Researcher: A phenylalanine sits beside a stretch of leucines on this target, a DUF1836 domain-containing protein from Muribaculaceae, possibly shown as just one domain.

The target sequence is MSKTTVRKSLEQFDTAELRQLIFDLYAKSKEAKEILDFYAVPDIAKKLEEYKKPIAKEVWRYSRRAYRPRMQRIRSAIRKFTVLDPGDEAVGQLMVFTILEFCRMAADETLKDTTNEAVNKFFAETLTYLDSRMMLDEYEPQLAKAIREMNDFRYYSNPLKRHLSETLSRHLENRK

The starting design, a two-helix minibinder of 64 residues, is MSDKRQELLNLLLNAKAQVEAAEEKLDRDEAREDGEDVDEDTEEALAEAIEIFAELLRALIRSA

The two are predicted to dock like this:
């Protein structure tokens, strides 16, 4: 379905019909309800706190004797928050919160290599997002501290700590 | 009741089913032990579906 097709279809309806369509969507789609509720009464701080909860739950997801976060669920949650249009600061805060939760969860835990890679890819994206919006300097000390406070293991470095450290250093060296 | 309005409503609601299906596929891809990559086309389609739905809903609000 394309935006152009939908817009052309909307032109055939009068205002009362369009309002009824909105009410029907509100009743039948959780996604529409959330967007409409936020449009009507935008409480950015409240909505940010609401999104932190499922993200933290996913970061700390414990299943089959290990932490098994689903990175695509976290990315989807952040996307769903972003489309509410809460502002760059709120989106940046949610992305930083997510990284800080991973640092806390994995401070003493070894994760699957694919999980470490996915989290590190998301971290690189977070740094680019913040920096392109002139927000990185505000968060960099907090991010660096969280990474530094992760523990190494008895016989080898913590792989996630190493990945995040290298990605942060590389980003800062390549800044424009 | 307008059949055209109901048809448009159904098209918009079907986008939700596509989002749910994409999320389930990405969960299966991510959980596999064989090292296969998450399907990037499905990730992109999910992100796009979420964005288009929100944008279309806002356009609908402005038209009403």
């Amino acid at each position: 379905m394309s935006k152009t097709t939908v817009r052309k279809s909307l032109e055939q309806f009068d205002t009362a019909e369009l309002r009824q369509l909105i009410f029907d969507l509100y009743a039948k789609s959780k996604e529409a309800k959330e967007i409409l509720d936020f449009y009507a009464v935008p409480d950015i701080a409240k909505k940010l706190e609401e999104y932190k909860k499922p993200i933290a739950k996913e970061v700390w997801r414990y299943s089959r004797r290990a932490y098994r976060p689903r990175m695509q669920r976290i990315r989807s949650a952040i996307r769903k928050f972003t489309v509410l249009d809460p502002g760059d600061e709120a989106v940046g805060q949610l992305m930083v919160f997510t990284i800080l939760e991973f640092c806390r969860m994995a401070a003493d835990e070894t994760l699957k290599d694919t999980t470490n890679e996915a989290v590190n890819k998301f971290f690189a994206e977070t740094l680019t997002y913040l920096d392109s919006r002139m927000m990185l300097d505000e968060y960099e000390p907090q991010l660096a501290k969280a990474i530094r406070e992760m523990n190494d293991f008895r016989y080898y470095s913590n792989p996630l700590k190493r990945h995040l450290s290298e990605t942060l250093s590389r980003h800062l060296e390549n800044r424009k | 009741m307008s059949d055209k309005r109901q048809e448009l409503l159904n098209l918009l609601l079907n986008a939700k089913a596509q989002v749910e299906a994409a999320e389930e596929k990405l969960d299966r891809d991510e959980a596999r032990e064989d090292g296969e990559d998450v399907d990037e086309d499905t990730e992109e389609a999910l992100a796009e579906a979420i964005e288009i739905f929100a944008e279309l809903l806002r356009a609908l609000i402005r038209s009403a």

Modeller: Every structure and outcome here reflects a computed picture of the interface, and none is an experimental measurement.

Researcher: What does L9E+R58E do? Binder Leu9, in helix 1, lies against target Leu21, Asp24 and Leu25, while binder Arg58, in helix 2, hydrogen-bonds to the backbone of target Val83.

Modeller: It ranks about the same, so the start remains the working design. The variant cannot be placed reliably on the target, leaving no contacts to explain why two new acids make so little difference.

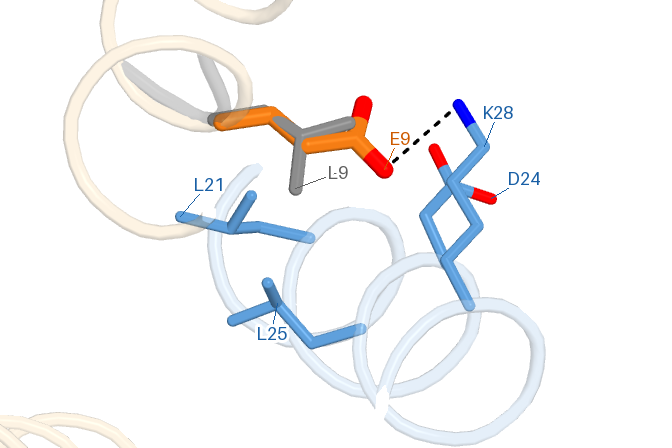
L9E near target Leu21, Asp24, Leu25 and Lys28, with the old side chain gray, the new one orange and target residues blue. Only one of the repeated predictions is pictured each time, with dashes for its possible hydrogen bonds; the text goes by what most predictions agree on, which may be fewer bonds.

Researcher: And K4P+K16N, in helix 1? Binder Lys4 hydrogen-bonds to target Gln12 and touches that phenylalanine, Phe13. Binder Lys16 rests against target Glu31.

Modeller: Predicted binding is much stronger, and this becomes the working design. Pro4 keeps only the Phe13 contact, while Asn16 hydrogen-bonds to target Ser29 and Glu31. Proline is often comfortable near a helix's start, and a short amide may suit that polar pair, but neither mutation can be credited alone.

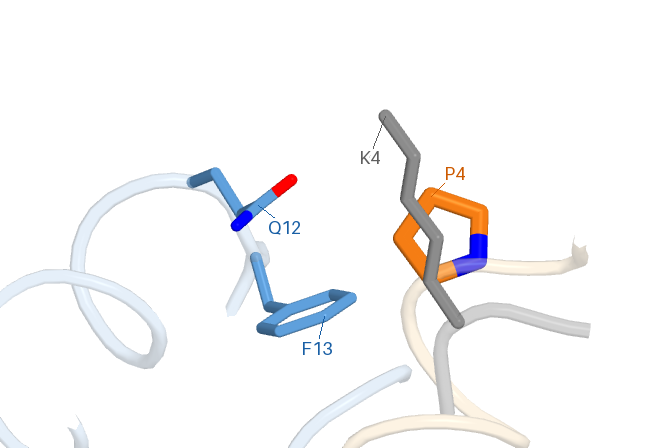
K4P beside target Gln12 and Phe13.

Researcher: What about E40W+A54L, in helix 2? Binder Glu40 has no steady partner, and binder Ala54 touches target Val83.

Modeller: The calculation strongly disfavors it and finds no dependable binding arrangement. Leucine may be too bulky beside Val83, although the tryptophan could also be responsible.

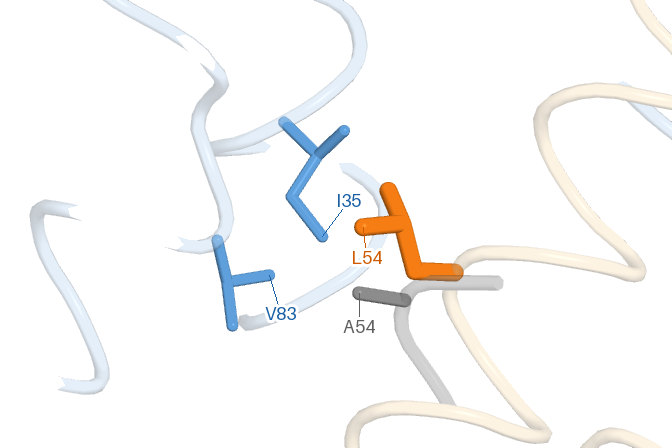
A54L with target Ile35 and Val83.

Researcher: E55F+I61D also changes helix 2. Binder Glu55 now lacks a steady contact, whereas binder Ile61 sits against target Leu36 and Tyr39.

Modeller: That variant ranks far worse, and its position on the target is uncertain. Putting aspartate against hydrophobic side chains would strip water from a charge, a plausible cost, though the phenylalanine's share is unknown.

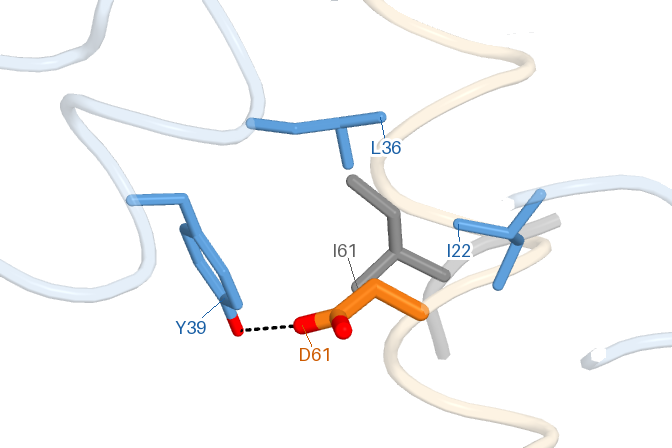
I61D near target Ile22, Leu36 and Tyr39.

Researcher: How does E30G fare? Binder Glu30, late in helix 1, forms salt bridges with target Arg70 and Arg73.

Modeller: Predicted affinity decreases. Gly30 makes no lasting contact, and binder Leu12 loses target Leu21. The likely cost is the missing acid between two arginines, and glycine may also loosen the helix.

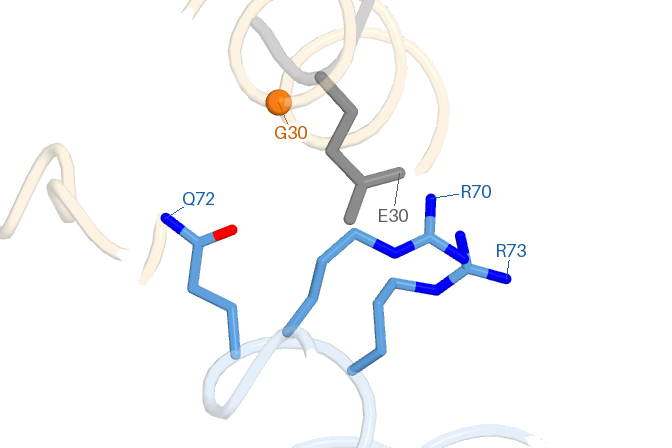
E30G with target Arg70, Gln72 and Arg73.

Researcher: Take R5I+L57E. Binder Arg5, in helix 1, touches target Phe13 and pairs with Glu17. Binder Leu57, in helix 2, meets target Ala32 and Ile35.

Modeller: It is predicted to bind far more weakly, and no trustworthy pose emerges. Isoleucine cannot make the salt bridge, and glutamate would bring charge into a nonpolar patch. Either could account for the drop.

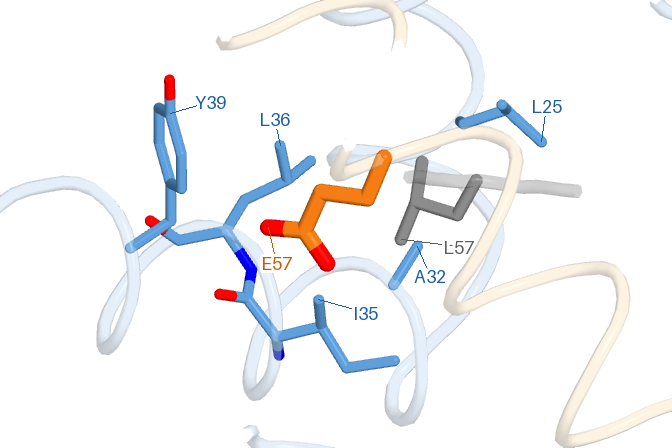
L57E, laid onto the earlier design's pose, among target Leu25, Ala32, Ile35, Leu36 and Tyr39.

Researcher: What happens with N16E+D34Y? Binder Asn16 hydrogen-bonds to target Ser29 and Glu31, and Asp34, in the binder's loop, forms a salt bridge with target Arg64.

Modeller: It ranks worse. Glu16 still bonds to Ser29 and reaches the backbone of Glu31, but brings two negative charges together. Tyr34 finds no steady partner. Repulsion and the lost salt bridge may both contribute.

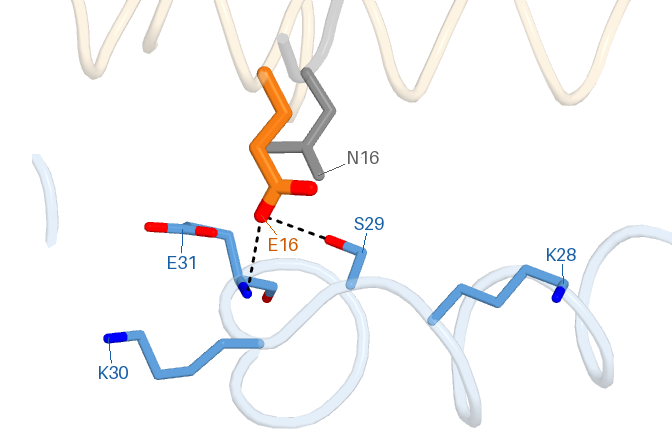
N16E beside target Lys28, Ser29, Lys30 and Glu31.

Researcher: And E55Q alone, where the binder's helix 2 glutamate has no consistent contact?

Modeller: Predicted binding is essentially unchanged, and the mutation is not kept. Gln55 only grazes target Lys3, suggesting that the charge at this position matters little.

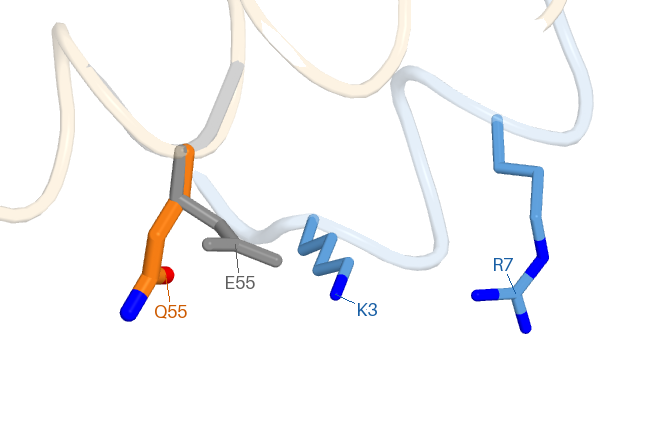
E55Q near target Lys3 and Arg7.

Researcher: N16Q+A64V lengthens the binder amide facing target Ser29 and Glu31, and enlarges the binder's terminal Ala64, which touches target Leu18. What follows?

Modeller: The pair is disfavored by the calculation. Gln16 bonds to Glu31 but not Ser29, while Val64 adds target Arg19 and Ile22. Binder Glu30 also loses its salt bridge to target Arg73. Asparagine's length may fit better, though the valine clouds that inference.

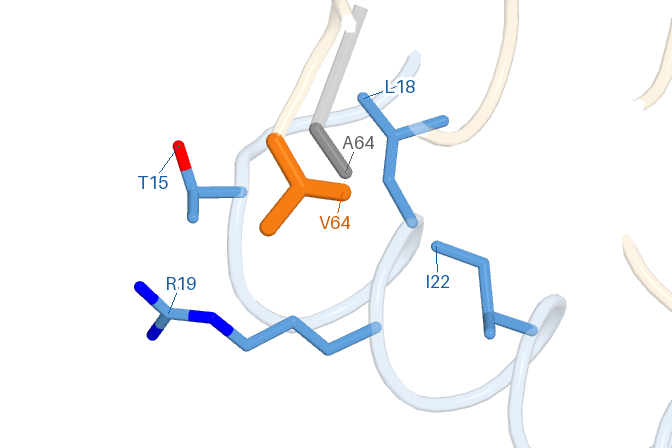
A64V with target Thr15, Leu18, Arg19 and Ile22.

Researcher: Consider E51S+L57V, in helix 2. Binder Glu51 makes a salt bridge with target Arg79, and binder Leu57 contacts target Ala32 and Ile35.

Modeller: Predicted affinity increases, and both mutations join the working design. Ser51 just brushes target Arg79 and Val83, while Val57 keeps both partners and adds target Leu36. A smaller nonpolar side chain may seat the helix better, but the two effects cannot be separated.

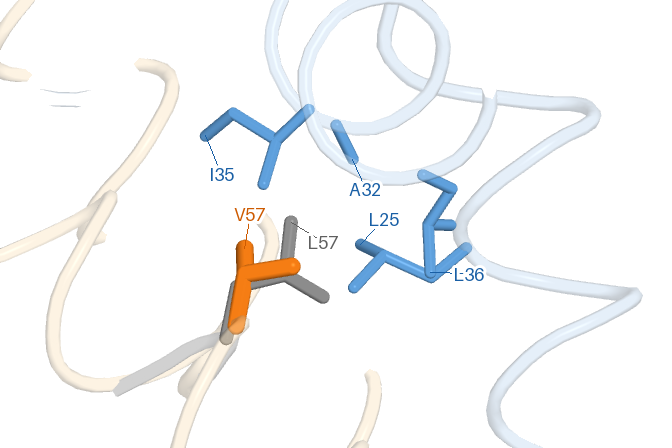
L57V among target Leu25, Ala32, Ile35 and Leu36.

Researcher: What of E20Q+F53A? Binder Glu20, in helix 1, lies near the like charge of target Glu31. Binder Phe53, in helix 2, covers target Glu31 and Ala32.

Modeller: Predicted binding is much weaker. Neither new residue holds a contact, and binder Asn16 loses its bond to Glu31. Removing the ring probably costs more than any relief from repulsion returns.

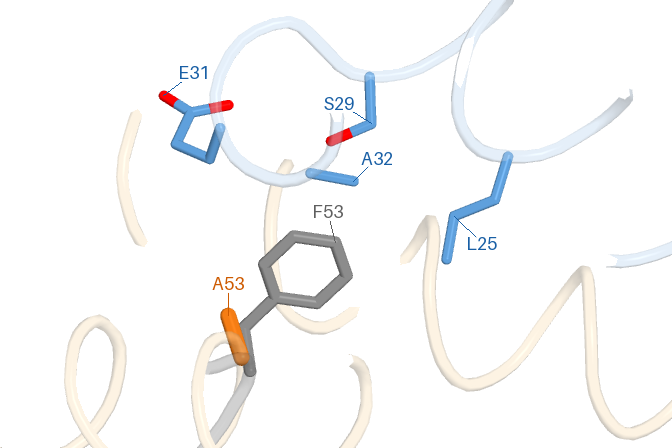
F53A near target Leu25, Ser29, Glu31 and Ala32.

Researcher: Where does L12A+A54G land? Binder Leu12, in helix 1, sits against target Leu21 and Leu25, and binder Ala54, in helix 2, touches target Val83.

Modeller: Predicted affinity decreases sharply. Ala12 keeps Leu25 but no longer reaches Leu21, and Gly54 only skims target Ile35 and Val83. Both mutations remove nonpolar bulk, probably leaving gaps, and glycine may destabilize helix 2. Their separate shares are unknown.

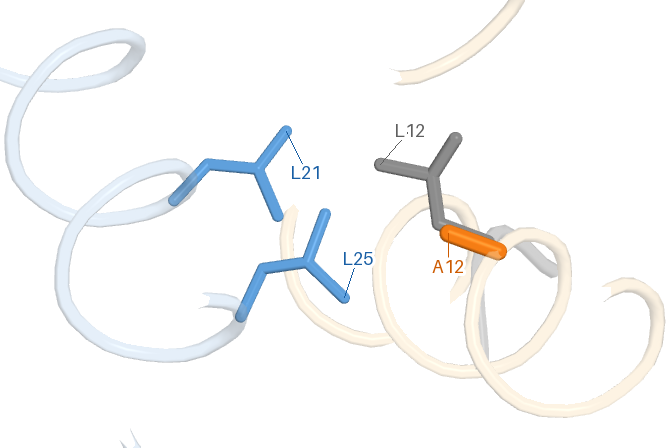
L12A beside target Leu21 and Leu25.

Researcher: And E20H, replacing the binder's helix 1 acid near target Glu31?

Modeller: This variant is predicted to bind more tightly and becomes the working design. His20 rests against Glu31 and hydrogen-bonds to it. The gain belongs to this one mutation, probably because an attraction replaces a repulsion.

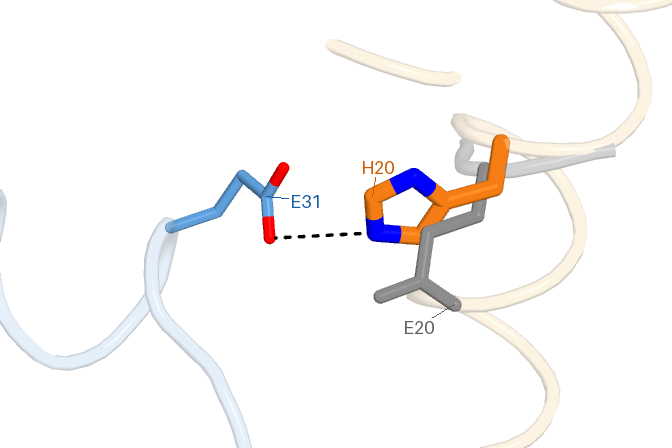
E20H beside target Glu31.

Researcher: How about A47L? Binder Ala47, in helix 2, scarcely reaches target Arg79.

Modeller: It is favored by the calculation and carried forward. Leu47 lies along target Arg75, Ser76 and Arg79, with a backbone hydrogen bond to Arg79, and binder Ser51 now bonds to that arginine too. Arginine has a nonpolar stem, so leucine can plausibly fill space even on this charged surface.

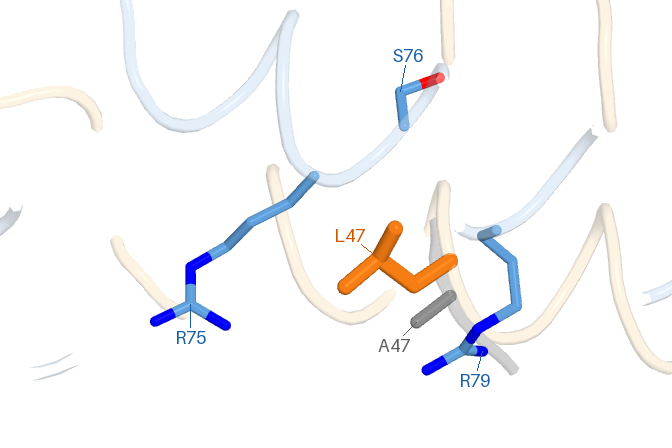
A47L with target Arg75, Ser76 and Arg79.

Researcher: L26I+F53L involves both helices. Binder Leu26 touches target Gln72 and Arg73, and binder Phe53 still meets target Glu31 and Ala32.

Modeller: It ranks far worse. Ile26 retains only Gln72 and Leu53 only Glu31. Binder Glu30 loses its salt bridge to target Arg70, although other bridges form nearby. Both variants lacking Phe53 lose its Ala32 contact, which suggests the ring matters, but neither isolates it.

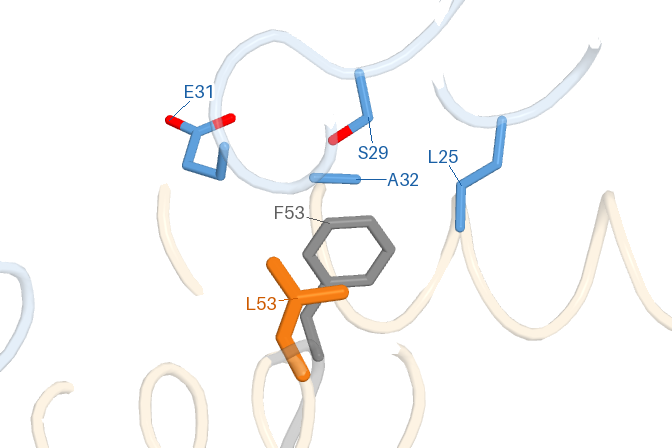
F53L near target Leu25, Ser29, Glu31 and Ala32.

Researcher: What does S63A do? Binder Ser63, at the end of helix 2, rests on target Leu10.

Modeller: Predicted affinity stays about level, so the working design keeps serine. Ala63 touches the same leucine, which suggests that the hydroxyl adds little and either small side chain fits.

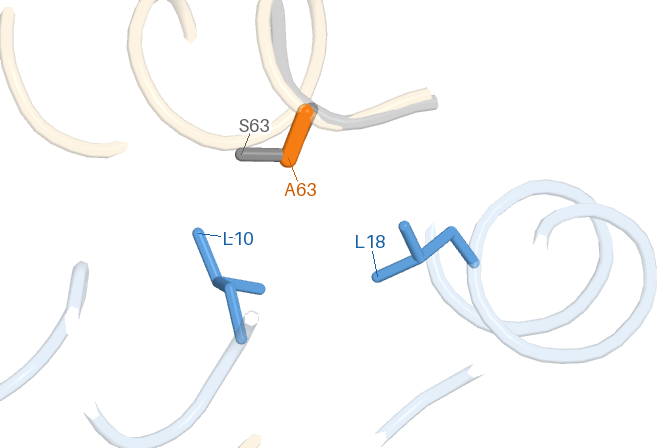
S63A with target Leu10 and Leu18.

Researcher: And L8Y+L46I? Binder Leu8, in helix 1, nestles among target Leu10, Phe13 and Leu21. Binder Leu46, in helix 2, has only a glancing contact with target Ser76.

Modeller: It is predicted to bind far more weakly. Tyr8 keeps the two leucines but loses Phe13, and Ile46 meets target Gln72, which binder Glu30 no longer contacts. A larger ring with a polar tip may fit the nonpolar patch poorly, though the disturbance around Gln72 could matter too.

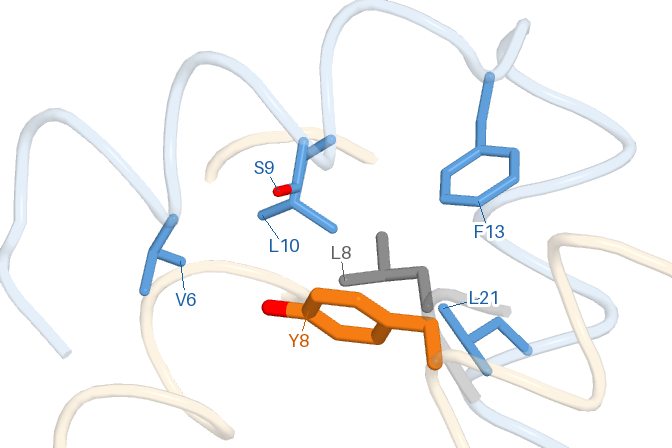
L8Y among target Val6, Ser9, Leu10, Phe13 and Leu21.

Researcher: Which design ranks best overall?

Modeller: The one carrying K4P+K16N+E20H+A47L+E51S+L57V. It ranks far better than the start, and its interface is predicted with confidence.

Its sequence is MSDPRQELLNLLLNANAQVHAAEEKLDRDEAREDGEDVDEDTEEALLEAISIFAELVRALIRSA

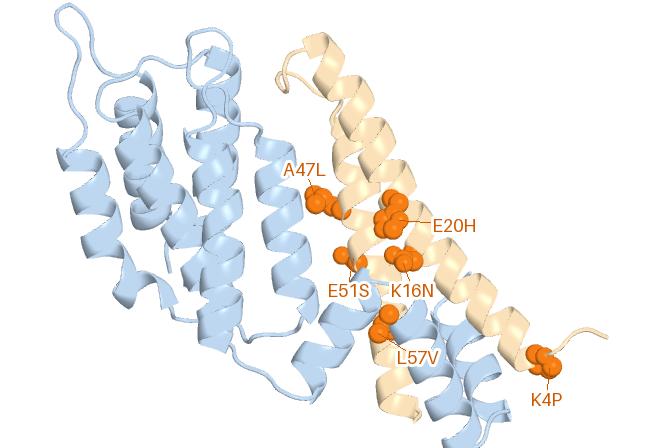
The whole final complex, with the target pale blue, the binder pale orange and the side chains that differ from the start as orange spheres.

Researcher: So what does this target want from a binder?

Modeller: The predictions favor a closely fitted nonpolar face. Binder Leu8 and Leu12 cover the patch around target Phe13, Leu21 and Leu25, while binder Phe53, Val57 and Ile61 follow target Ala32, Ile35, Leu36 and Tyr39. Alanine seems a suitable size at binder position 54, against target Val83, and proline is accommodated at binder position 4.

Around that face, they favor hydrogen-bond donors, binder Asn16 and His20, opposite target Glu31. The target's basic region takes both an acid, binder Glu30 between Arg70 and Arg73, and a nonpolar side chain, binder Leu47 along Arg75 and Arg79, with binder Ser51 bonding nearby.

They argue against acids at binder positions 16, 20, 57 and 61, against shrinking Leu12 or Phe53, against enlarging Leu8 or resizing Ala54, and against removing Glu30. The evidence is clearest at positions 20, 30 and 47, where single mutations change the ranking. The rest is inferred from pairs.